The target is glutathione transferase from Graphocephala atropunctata.

Target sequence: MWEANEEIKKTKKETYIKETLPFYMEKLDAVVKENGGYLANKKLSWVDFVFASVTEFLSYATDVPDATADYPNLHALREKIFNMPQIKKWIAKRPNTPF

Starting binder: EEEEEEEEEIEKFIELLERIRFILKKFFRFGGNSKTQKRFLEEFIEILLEFVKDSSDKEEKAVIIFIFFIIKDFFEKIFIEDEEE

Predicted complex (target, then binder):
């Protein structure tokens, strides 16, 4: 009985990782490709930062190393943001724990 | 002057990162039911709306809605036990 609930949660997580998330990520990757490396208006903007934050969370929450790994344009965008000097400084100041 | 405006914009983006990270961590740790999840989605959208009001355009709005559904589907499909979609 209690094992059935755990298997349902495991199945939902697997479905999200294998089907739901790729559906969104494939479309966003195409958007970044068409917008010259950005999500909107061919330039860096706040939506790129929301995306970077969300994918950092998703990588942790779904136990994958990098939610953008299979999406070259999204991965490049994420790397660009997290390699900015101001962002590196912010990362160095925040707690060095998963959560 | 233009470099100062760019630096000011980046500081706002960092504040946005901090707010998003905080709220996602809070609800990942404590958001295990549909009522708490509704509160999370309301708080998350409130943050996004602050930025939409300041500098919104159609492309930014479309992308943000898409990103919002990524998070909404995560919490609905992994944490919600009340309904099947």
């Amino acid at each position: 009985m209690w094992e059935a609930n755990e298997e349902i949660k495991k199945t939902k997580k697997e479905t999200y990782i294998k089907e739901t998330l790729p559906f969104y990520m494939e479309k966003l990757d195409a958007v970044v490709k068409e917008n010259g490396g950005y999500l909107a208006n061919k330039k860096l903007s706040w939506v790129d930062f929301v995306f970077a934050s969300v994918t950092e969370f998703l990588s942790y929450a779904t136990d994958v190393p990098d939610a953008t790994a299979d999406y070259p344009n999204l991965h490049a965008l994420r790397e660009k943001i997290f390699n900015m000097p101001q962002i590196k400084k912010w990362i160095a100041k925040r707690p060095n724990t998963p959560f | 002057e233009e470099e100062e405006e760019e630096e000011e914009e980046i500081e706002k983006f960092i504040e946005l990162l901090e707010r998003i990270r905080f709220i996602l961590k809070k609800f990942f740790r404590f958001g295990g039911n549909s009522k708490t999840q509704k509160r999370f989605l309301e708080e998350f959208i409130e943050i996004l709306l602050e930025f939409v009001k300041d500098s919104s355009d159609k492309e930014e709005k479309a992308v943000i809605i898409f990103i919002f559904f990524i998070i909404k589907d995560f919490f609905e499909k992994i944490f919600i036990e009340d309904e099947e979609e």

Every structure and binding outcome here comes from computation, with nothing measured in the lab.

With I70A, D73F and E84Y, is binding tightened or loosened? Loosened, by the prediction. Binder A70 still touches target Y24 and keeps its backbone hydrogen bond to Y16, but F73 loses aspartate's hydrogen bond to Y24 and its packing against T20. Binder position 84 makes no steady contact either way. The lost bond or the smaller side chain at 70 could be responsible. The parent sequence, meaning the best design so far, stays.

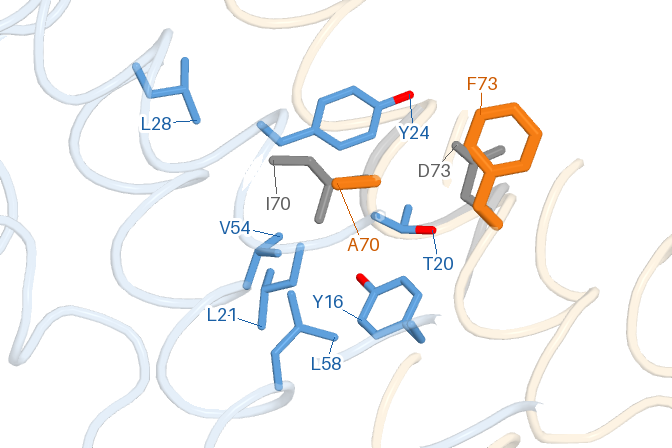
I70A and D73F near target Y16, T20 and Y24, with old side chains gray, new ones orange and target residues blue. The close-ups each come from a single predicted structure, whose polar contacts are dashed; some don't hold up in repeat predictions, and the text doesn't count them.

Could R21F and F51T cost the binder some grip? Yes, the modelled grip loosens. On the binder's first helix, F21 packs against target W90, R94 and F99 but cannot form arginine's salt bridge to E56. On the second helix, T51 still meets target W46, with much less surface to offer than phenylalanine. Either change may contribute.

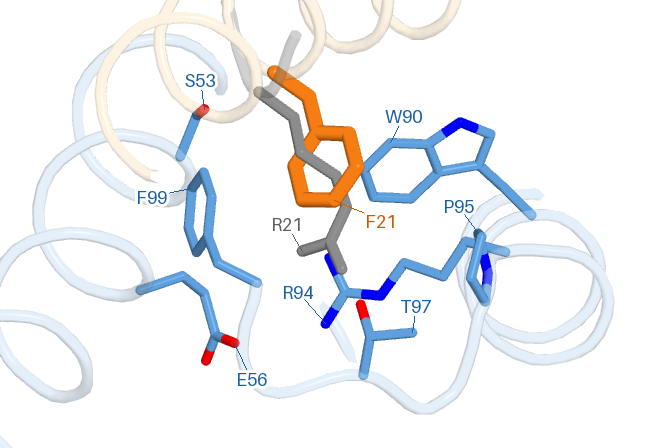
R21F among target E56, W90, R94 and F99.

How do E60R, I70L and F75I rate as modifications? Harmful to predicted binding. All lie on the binder's third helix. R60 gives up a hydrogen bond to target W46, and I75 no longer holds F57. L70 adds contact with target L58, apparently too little to compensate.

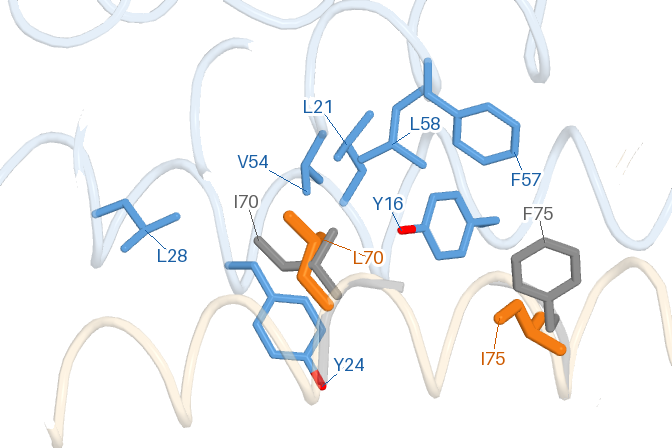
I70L and F75I near target Y24, F57 and L58.

Is the variant with I20V, L24Q and E81K affinity-enhancing, affinity-reducing or neutral? Affinity-reducing, as computed. The shorter binder V20 only grazes target S53, while Q24 sets a polar amide against the ring of F57, probably a poorer partner than leucine. Binder position 81, in a loop, hardly touches the target before or after.

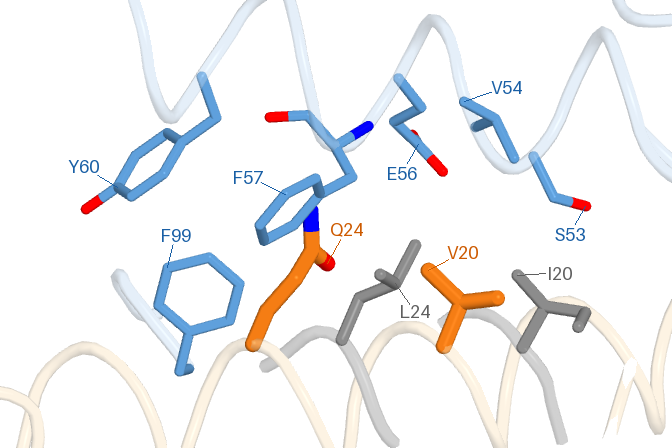
L24Q and I20V beside target S53, V54 and F57.

Do V63Y and D73F tighten or loosen binding? They loosen it, in the model. Binder V63 sat against target L39 and V47; the bulkier tyrosine keeps L39 but trades V47 for V31 and A40. F73 again sacrifices the hydrogen bond to target Y24, a loss shared with the earlier D73F variant.

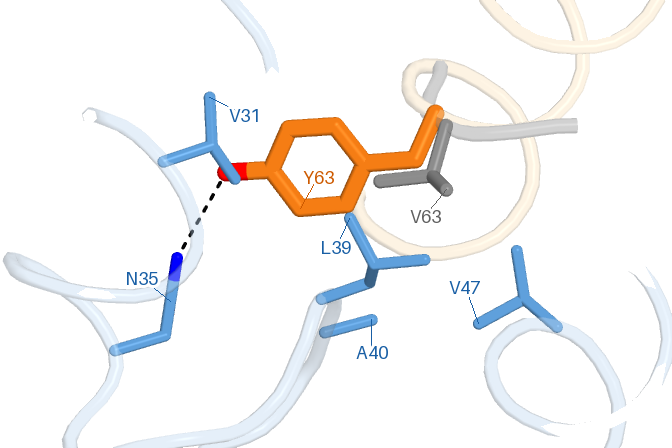
V63Y among target V31, L39, A40 and V47.

Could L17S, R29I and D73W weaken the binder's hold? Yes, the predicted hold is far weaker. Binder L17 packed against target F49, S53 and W90. Serine hydrogen-bonds to S53 but loses F49, probably leaving a hydrophobic site underfilled. W73 drops the bond to target Y24, and binder K77 loses its bond to T20. Binder position 29 stays clear of the interface.

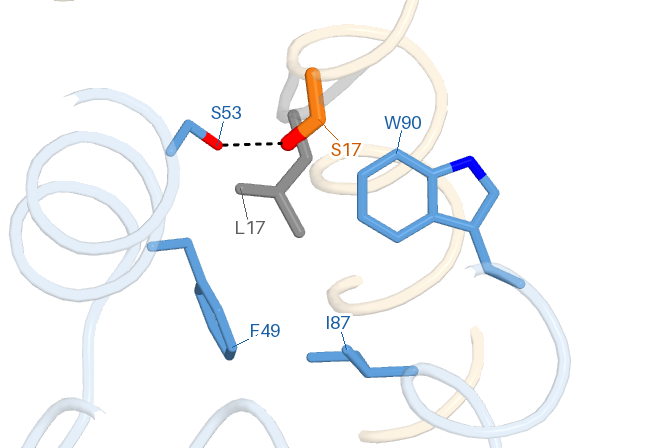
L17S beside target F49, S53 and W90.

What rating do I10M and I71V earn? Beneficial, according to the prediction. Binder I10 touched target M84 and Q86, and the longer, flexible methionine also reaches F49 and I87. V71 keeps target V54 but lets go of F57. The added reach at 10 is the likelier explanation, though neither replacement is tested alone. Both enter the parent sequence.

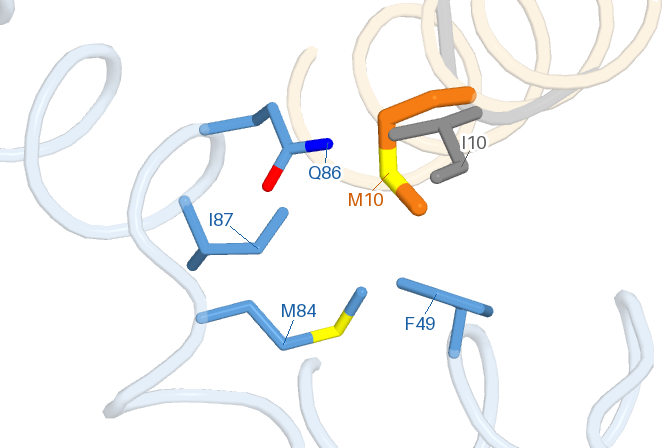
I10M with target F49, M84, Q86 and I87.

Where does the variant with V71S and E81D fall: enhancing, reducing or neutral? It reduces computed affinity. Binder S71 scarcely reaches target V54, where valine packed. In the current parent sequence E81 forms a salt bridge with target K9, which the shorter aspartate loses. Both shortenings plausibly hurt.

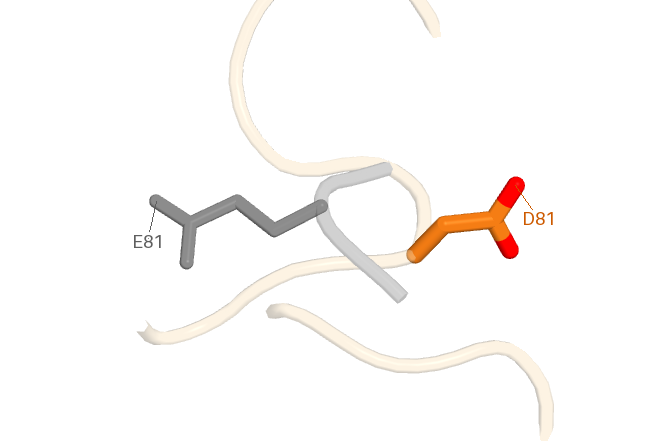
E81D, with the old binder laid onto the new pose and no target residue near enough to draw.

With S55T, V63K and K77N, is binding tighter or looser? Looser, the model suggests. Binder K63 hydrogen-bonds to the backbone of target L39 and still touches V47, but brings a charge to a greasy patch. N77 loses the hydrogen bond to target T20, and T55 loses a faint touch on W46. Together with the tyrosine result, this hints that 63 suits a compact hydrophobe.

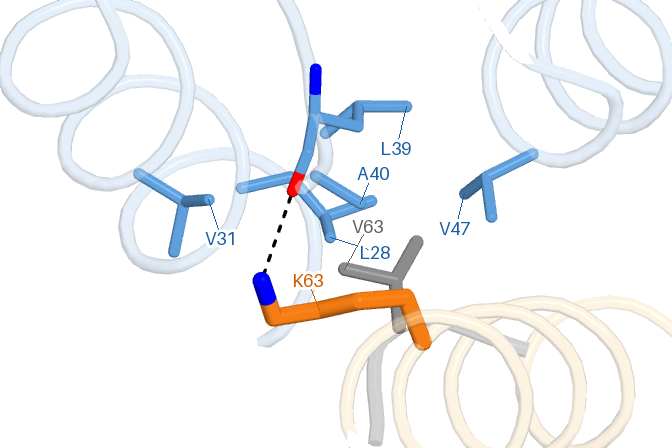
V63K near target L39, A40 and V47.

Might R21Y and K38R cost some grip? No, the predicted grip stays about as before. Binder Y21 loses the salt bridge to target E56 and a hydrogen bond to the backbone of T97. It packs against E56, W90 and R94, bonds to S53 through its own backbone, and removes a positive charge beside R94. These effects may cancel, so the salt bridge looks dispensable. Binder position 38 has no steady contact, and the parent sequence stands.

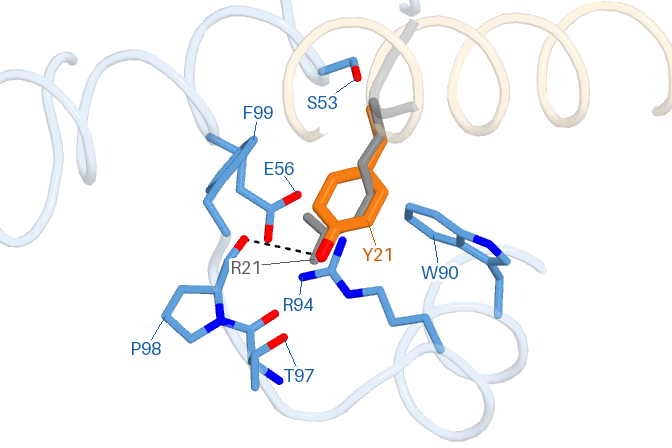
R21Y among target S53, E56, W90 and R94.

How should I67L, I70M and K77N be rated? Roughly neutral, as modelled. Binder L67 keeps target V50 and F51 but loses V54. M70 spreads beyond target Y24 to L21, L28 and L58, while N77 gives up the bond to T20. The wider packing brings no net gain, and none of these is kept.

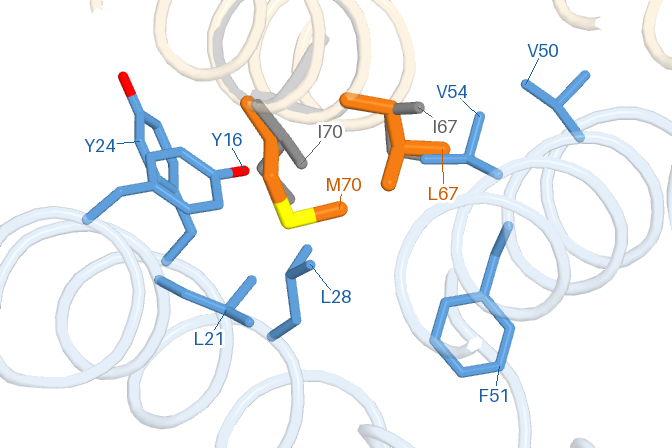
I70M and I67L near target Y24, L28, V50 and F51.

Does the variant with V52A, K77N and D82P enhance affinity, reduce it or leave it alone? Computed affinity is essentially unchanged. Binder A52 still packs against target W46, N77 exchanges the T20 bond for contact with K12, and P82 just brushes N5 and K9. With K77N in another neutral variant, that bond appears nonessential.

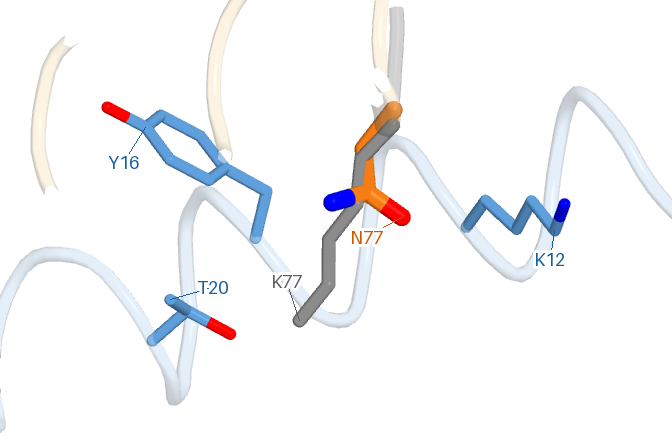
K77N beside target K12, Y16 and T20.

Is binding tightened or loosened by E2P, L24F and I67L? Tightened, going by the prediction. Binder L24 packed against target V54 and F57; the broader phenylalanine ring adds S53 and F99. L67 again loses target V54, and P2 makes no steady contact. Since I67L also appeared in a neutral variant, F24 is the likeliest contributor, though it is not isolated. All three join the parent sequence.

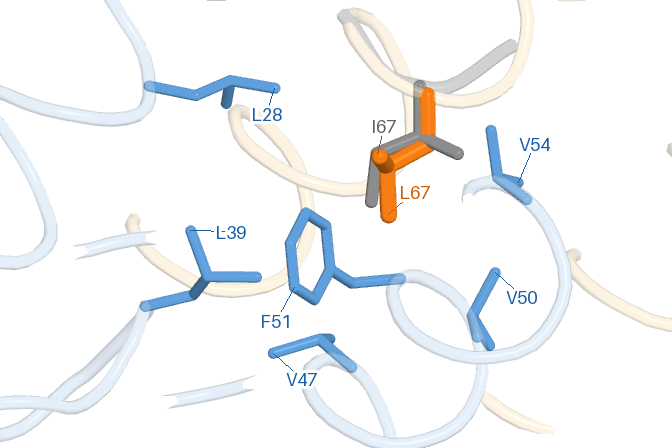
I67L near target V50, F51 and V54.

Could E3D, E5L and F74A erode the grip? No, the modelled grip tightens. The binder's N-terminal loop, previously without steady contacts, now lies against the target. D3 makes a salt bridge to target K80 and a hydrogen bond to Y38, while L5 packs against L44 and F49. The inherited P2 settles against target Y38 and K43 and forms a backbone hydrogen bond with L44. Binder A74 loses target A61 but keeps Y16 and F57. The newly engaged loop probably drives the gain, and all three replacements carry forward.

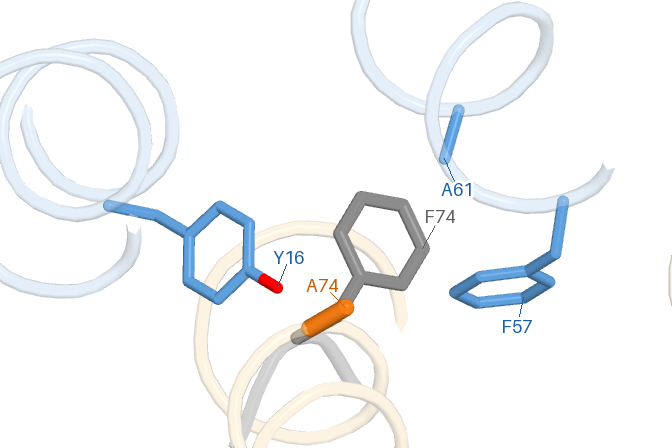
F74A beside target Y16, F57 and A61.

How do E18M, V52S and I78R rate? About neutral for predicted binding. Binder M18 and S52 keep their predecessors' contacts with target W90 and W46, respectively. R78 leaves target K13 and Y16 and sits near the like-charged K12. That looks unfavorable, and the contacts do not explain why it is tolerated.

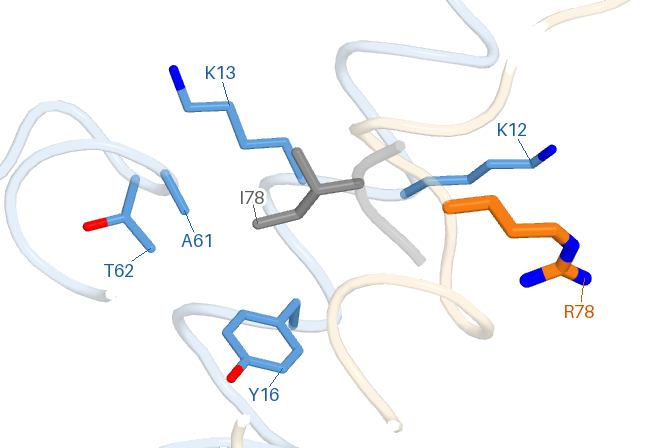
I78R near target K12, K13 and Y16.

Is the variant with I14V and E18D affinity-enhancing, affinity-reducing or neutral? Neutral, by computation. Binder V14 loses target Q86 but keeps W90, while D18 adds a hydrogen bond to W90, possibly an even trade. The parent sequence stays.

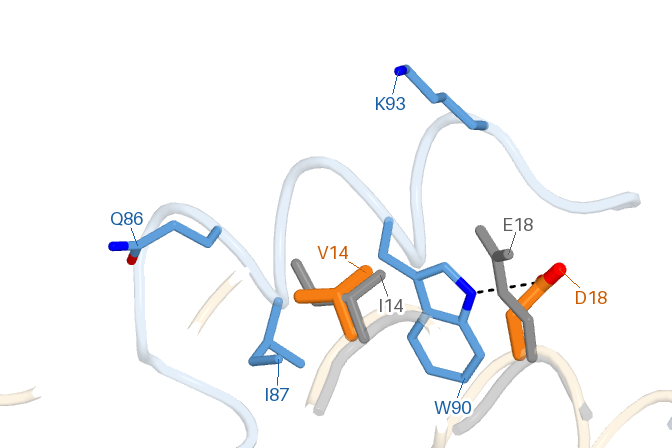
I14V and E18D near target Q86 and W90.

The best design carries E2P, E3D, E5L, I10M, L24F, I67L, I71V and F74A. It is predicted to bind far better than the starting binder, with a confidently modelled interface.

Final binder: EPDELEEEEMEKFIELLERIRFIFKKFFRFGGNSKTQKRFLEEFIEILLEFVKDSSDKEEKAVIIFLFFIVKDAFEKIFIEDEEE

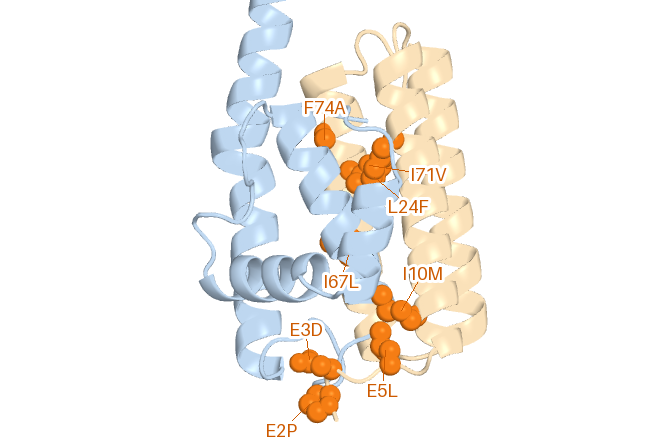
The final complex, with the target pale blue, the binder pale orange and side chains that differ from the start as orange spheres.

For this target, the predictions favor broad hydrophobic coverage, although every replacement was tested in company and individual roles are inferred. Binder F13, L16, F51 and I64 surround target W46. Methionine at 10 and leucine at 17 suit the patch around target F49, and aromatics at 24 and 28 suit F57 and F99. On the third helix, moderately sized hydrophobes at 63, 67, 70 and 71 cover target V47, V50, Y24 and V54, while alanine suffices at 74.

The predictions also favor aspartate at binder 73, bonded to target Y24, and an N-terminal loop with proline at 2, aspartate at 3 facing target K80, and leucine at 5. Binder positions 18, 52 and 77 look forgiving, and 21 accepts arginine or tyrosine. The choices to avoid, on these predictions, are polar side chains at 17, 24 and 71, tyrosine or lysine at 63, and large aromatics at 73.